User: Which surface of the target, a bacterial MmcQ/YjbR family DNA-binding protein, does this 66-residue minibinder cover?

Target: MTTREEALAYCLTFPNVYQDAPFHDDNWQLARYKKNKKTFALVYERGGSIWVNVKVAPEWRDFWRQTYEAVIPGWHQNKEHWNTIILDGSVPENDIKRMIAESYDLIVGKAARKTVRKTKKIVQD

Starting binder: QEMSPAELEAYARSSMEEVKTLFEDNGDFPDEKNHVEFALDTEAVAPSQRAEMVRLLREIFKELVQ

Model: Mostly loops, around target Phe23, His24, Thr39, His76 and Gln77, which meet binder helices 1 and 2. Every structure and effect on binding described here comes from computation, not experiment.

User: Call the best design so far the incumbent. If built, would the p.Thr42Val variant beat it?

Model: Probably not; it is predicted to fall short. Binder Thr42, in helix 2, rests against target Phe23 and Trp28 and shares a backbone hydrogen bond with target Asp25. Valine is similar in size yet yields no reliable pose, so the hydroxyl may matter, though the contacts don't show how.

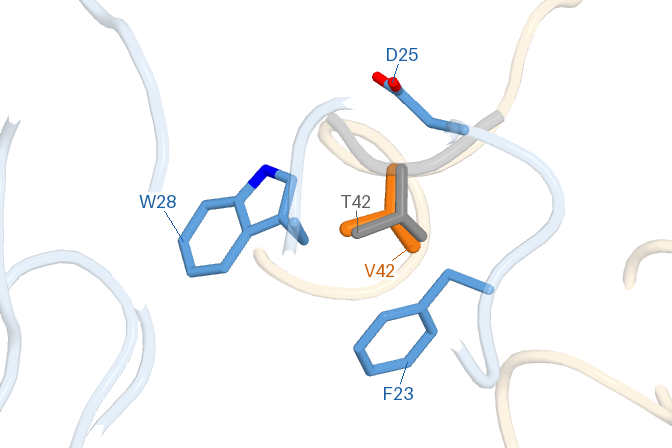
The p.Thr42Val replacement, old side chain gray and new orange, with target Phe23, Asp25 and Trp28 in blue. In every panel, a dashed line is a polar contact in that particular model; the discussion ignores those that don't recur across predictions.

User: After p.Leu22Lys, does the binder hold on more or less avidly?

Model: Far less avidly, by prediction. Binder Leu22, in helix 1, lies against target Thr39, whereas the lysine variant cannot be placed confidently. Burying a charge there is probably costly.

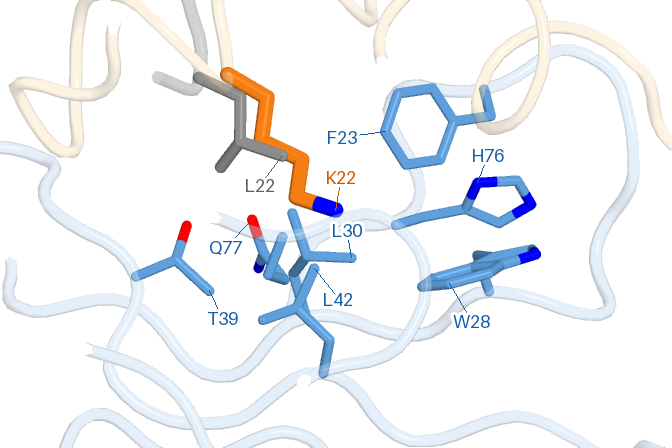
The p.Leu22Lys site, with target Phe23, Thr39 and Leu42.

User: Suppose someone swaps in p.Thr42Met. Is that an upgrade?

Model: No, a predicted downgrade, with an uncertain binding position. Methionine may be too long for threonine's place beside the target's aromatic rings.

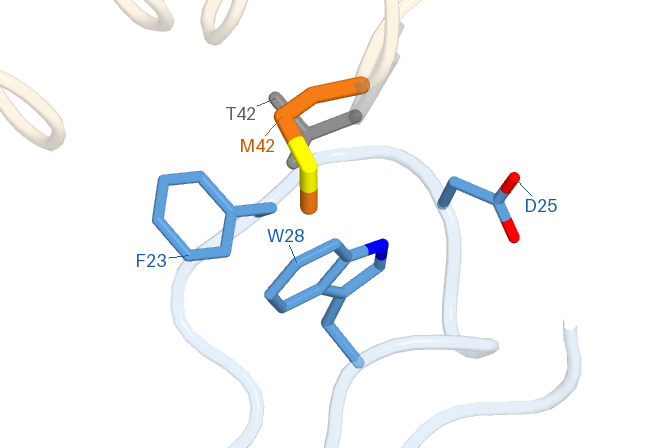
The p.Thr42Met site, with target Phe23, Asp25 and Trp28.

User: Is p.Thr42Arg favourable or unfavourable for binding?

Model: Strongly unfavourable, as modelled. No dependable complex emerges, and a long, charged side chain plausibly suits that spot even less.

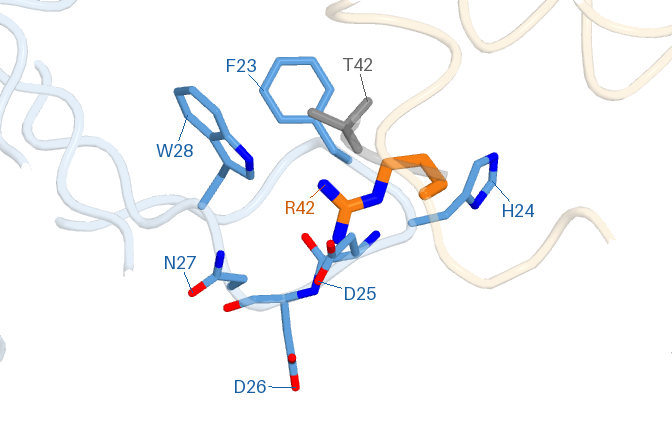
The p.Thr42Arg variant laid onto the incumbent's pose, near target Phe23, Asp25 and Trp28.

User: Would a p.Ser15Ala variant outdo the incumbent?

Model: Probably not; they are predicted to be even. In helix 1, serine grazes target His24, while alanine grazes target Phe23, and binder Asn26 stops packing against target Thr39. Neither side chain seems to contribute much here, and serine stays.

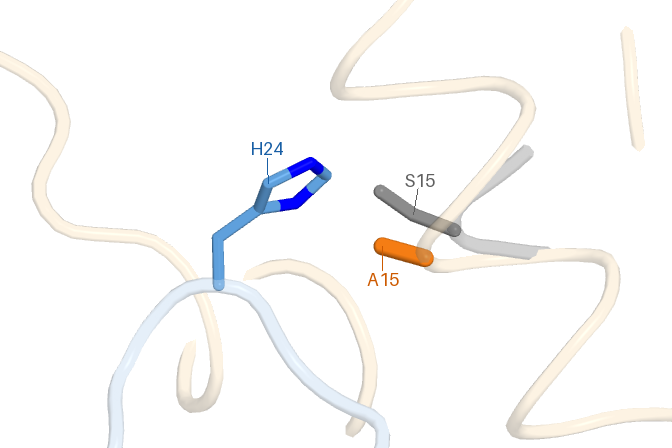
The p.Ser15Ala site, with target His24.

User: Is binding tighter or looser after p.Glu37Thr?

Model: Much looser, the prediction suggests, with no trustworthy pose. Binder Glu37 only brushes target His76, so that contact hardly explains it. Threonine's branching close to the backbone might strain helix 2.

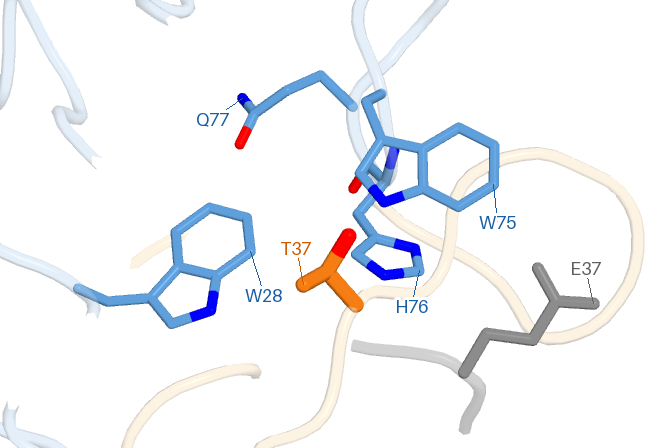
The p.Glu37Thr variant overlaid on the incumbent's pose, near target Trp75, His76 and Gln77.

User: Would swapping in p.Asp28Tyr be an upgrade?

Model: No, a large computed downgrade. Binder Asp28, in a loop, hydrogen-bonds to target Trp82. The variant has no clear placement, perhaps because a bulky ring cannot reproduce the short carboxylate's geometry.

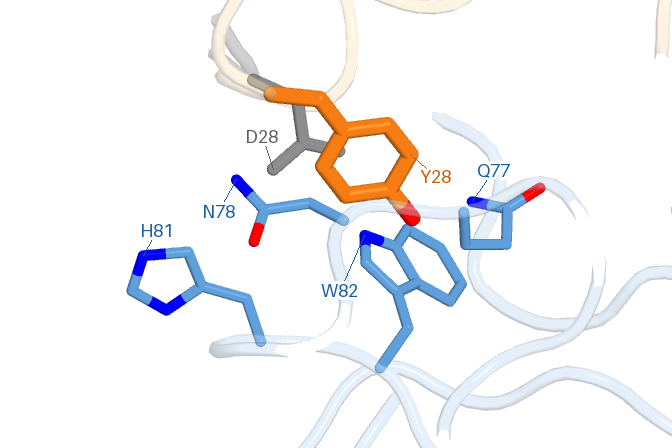
The p.Asp28Tyr variant laid onto the incumbent's pose, near target Asn78 and Trp82.

User: Does p.Thr42Pro help or harm binding?

Model: It is expected to do great harm, and the docking becomes uncertain. Proline lacks an amide hydrogen and distorts helices, which could disrupt the backbone bond to target Asp25.

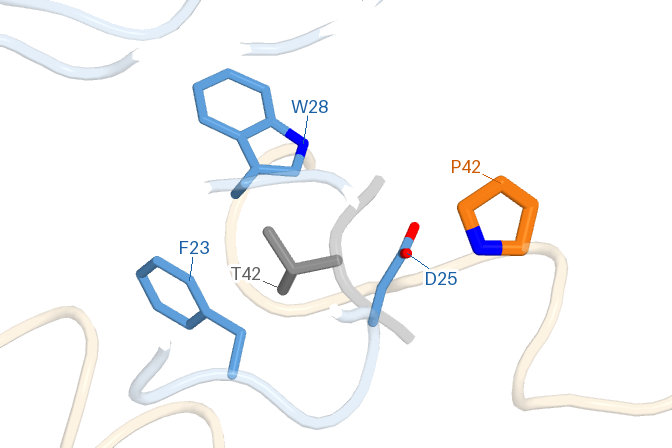
The p.Thr42Pro variant overlaid on the incumbent's pose, with target Phe23, Asp25 and Trp28.

User: Assuming p.Phe38Met is built, would it beat the incumbent?

Model: Most likely, yes; predicted binding improves, making it the new incumbent. In helix 2, phenylalanine touches target Phe23, Trp28, Leu42 and His76; methionine touches target Trp28, His76 and Gln77. Binder Ser14 gains a hydrogen bond and packing with target His24, and binder Asn34 settles against target Gln77, although binder Thr42 loses its contacts. The flexible side chain may let the helices reseat.

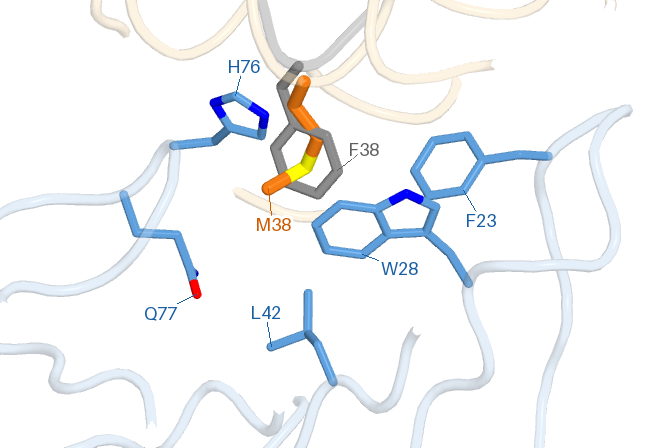
The p.Phe38Met site, with target Phe23, Trp28, Leu42, His76 and Gln77.

User: After p.Asp25Glu, is binding more or less avid?

Model: Far less avid, as computed. Binder Asp25, in helix 1, forms a salt bridge with target Arg32. Glutamate keeps the charge but gives no convincing pose, suggesting that length matters too.

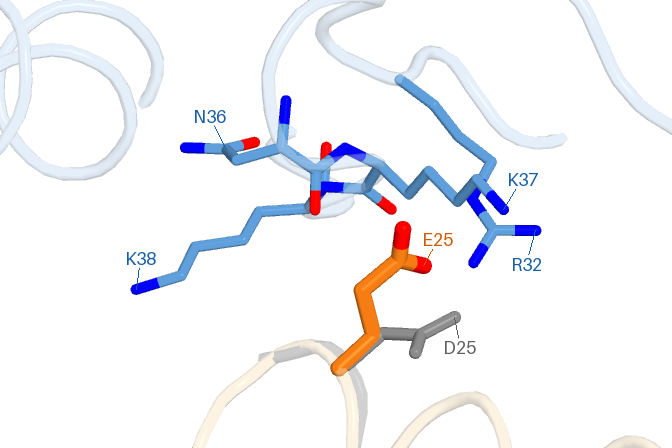
The p.Asp25Glu variant laid onto the incumbent's pose, near target Arg32 and Lys38.

User: Suppose p.Glu37Ser goes in. An upgrade?

Model: No, more of a wash in the predictions, so it is not kept. Binder Glu37 now leans on target His76. Serine does too and adds a hydrogen bond, possibly offset by lost packing between binder Ser14 and target His24.

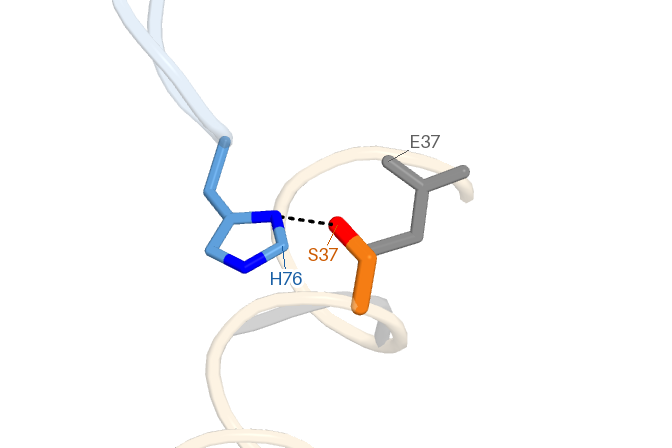
The p.Glu37Ser site, with target His76.

User: State whether p.Glu37Gly is favourable or unfavourable.

Model: Favourable, by prediction, and it joins the incumbent. Glycine trades packing against target His76 for a backbone hydrogen bond to it. Binder Asp41 gains a hydrogen bond to target Trp75, and binder Thr42 recovers its contacts with target Phe23 and Asp25. Binder Ser14, Phe23 and Asp41 lose packing against target His24, Gln77 and Trp28, respectively. Removing the side chain may let helix 2 approach more closely, outweighing glycine's usual cost in a helix.

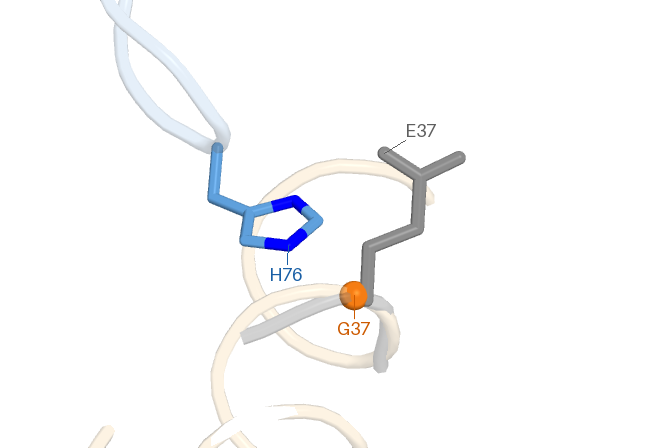
The p.Glu37Gly site, with target His76.

User: Would a p.Glu43Gly variant bind better than this incumbent?

Model: Most likely, yes, according to the modelling, so it is carried forward. In a binder loop, glutamate presses against target His24, while glycine only skims target His24 and Asp25. Binder Tyr11 gains a backbone hydrogen bond with that histidine, perhaps because there is now more room around it.

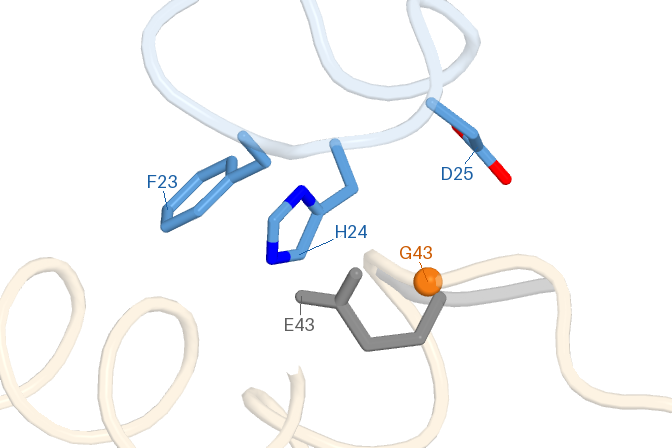
The p.Glu43Gly site, with target Phe23, His24 and Asp25.

User: Does p.Phe29Pro strengthen or weaken binding?

Model: Apparently neither; predicted binding looks unchanged, and the incumbent stands. Binder Phe29, in a loop, has no lasting target contact, and proline just reaches target Asn78. Binder Phe23 regains packing with target Gln77 while binder Asp25 loses its salt bridge, changes that may cancel.

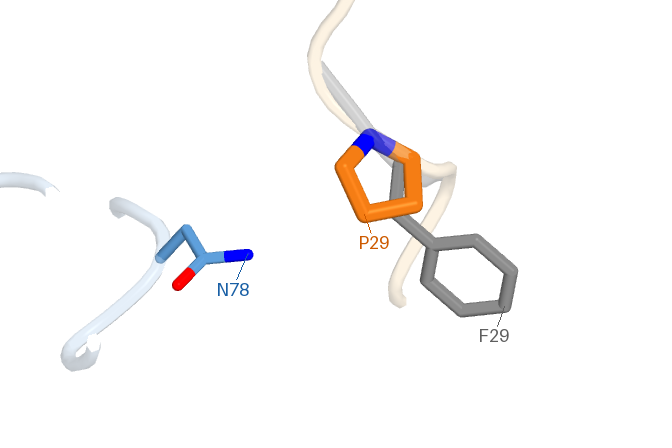
The p.Phe29Pro site, with target Asn78.

User: Would putting in p.Met38Arg be an upgrade?

Model: No, a steep predicted downgrade, with no settled pose. Methionine nestles among target Trp28, His76 and Gln77, where arginine's charge is probably hard to accommodate.

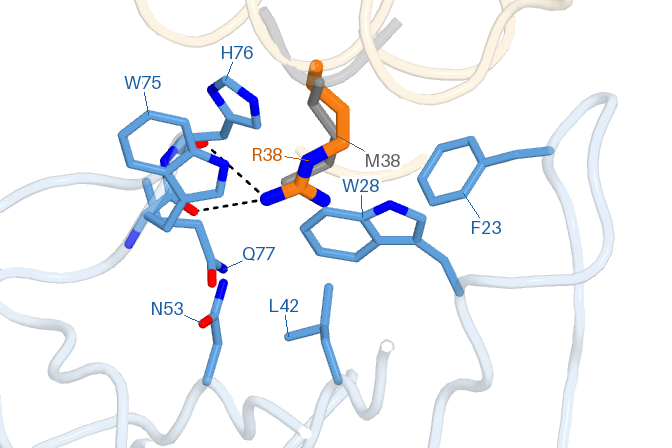
The p.Met38Arg site, with target Trp28, His76 and Gln77.

User: Is p.Leu22Tyr favourable or unfavourable?

Model: Very unfavourable, as modelled, and the binder's position is unresolved. Tyrosine is likely too bulky or too polar for leucine's place against target Thr39.

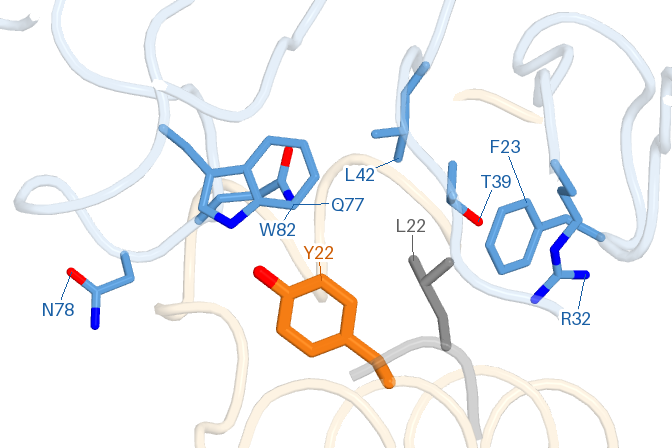
The p.Leu22Tyr variant overlaid on the incumbent's pose, near target Thr39, Leu42 and Trp82.

User: If built, would p.Tyr11Leu beat the incumbent?

Model: Probably not; expected binding is about even, so tyrosine stays. In helix 1, leucine still lies against target His24, but the hydrogen bonds from binder positions 11 and 15 to that histidine disappear. New packing between binder Ala44 and target Asp25 may compensate.

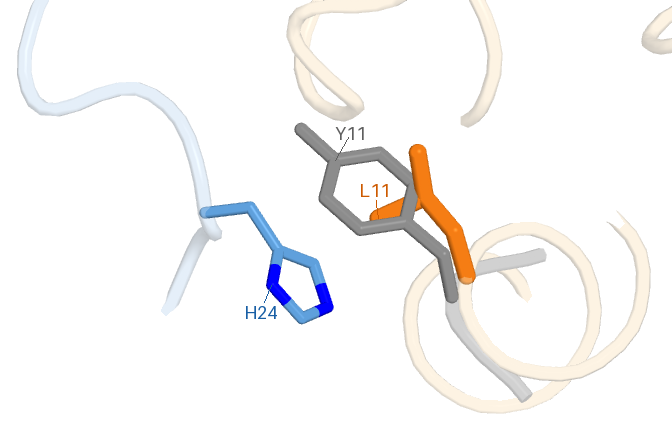
The p.Tyr11Leu site, with target His24.

User: Which design comes out best overall?

Model: The one carrying p.Glu37Gly + p.Phe38Met + p.Glu43Gly, which is predicted to bind far better than the start, with a confidently modelled interface.

Its sequence: QEMSPAELEAYARSSMEEVKTLFEDNGDFPDEKNHVGMALDTGAVAPSQRAEMVRLLREIFKELVQ

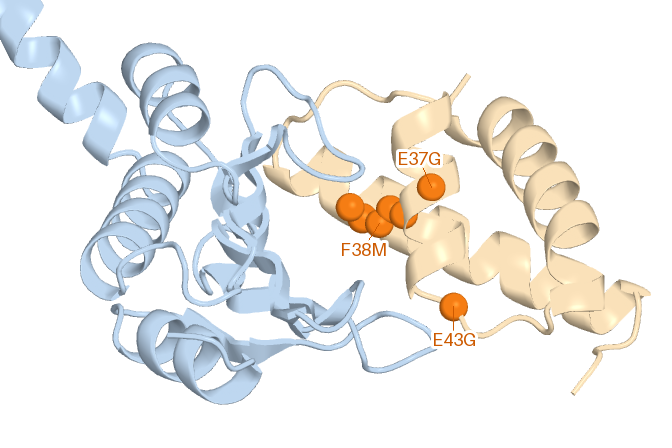
The whole final complex, target pale blue and binder pale orange, with orange spheres marking p.Glu37Gly + p.Phe38Met + p.Glu43Gly.

User: What does this target want from a binder?

Model: The predictions favour moderately sized, uncharged side chains at the centre: binder Leu22 against target Thr39, a flexible binder Met38 against target Trp28, His76 and Gln77, and binder Thr42 against target Phe23 and Trp28.

Around these, they favour short polar groups. Binder Asp25 pairs with target Arg32, binder Asp28 with target Trp82, and binder Asp41 with target Arg46, Trp75 and His76. Binder Asn26 and Asn34 hydrogen-bond to the target backbone, while binder Tyr11, Ser14 and Ser15 engage target His24. Glycine is preferred at binder positions 37 and 43, apparently leaving room for the target's histidines.

On the binder, the predictions argue against positive charge at 22, 38 or 42, tyrosine at 22 or 28, and methionine or proline at 42. Threonine at 37 also fares badly, though it is assessed only alongside binder Phe38. Even conservative replacements, such as glutamate at 25 or valine at 42, are expected to weaken binding.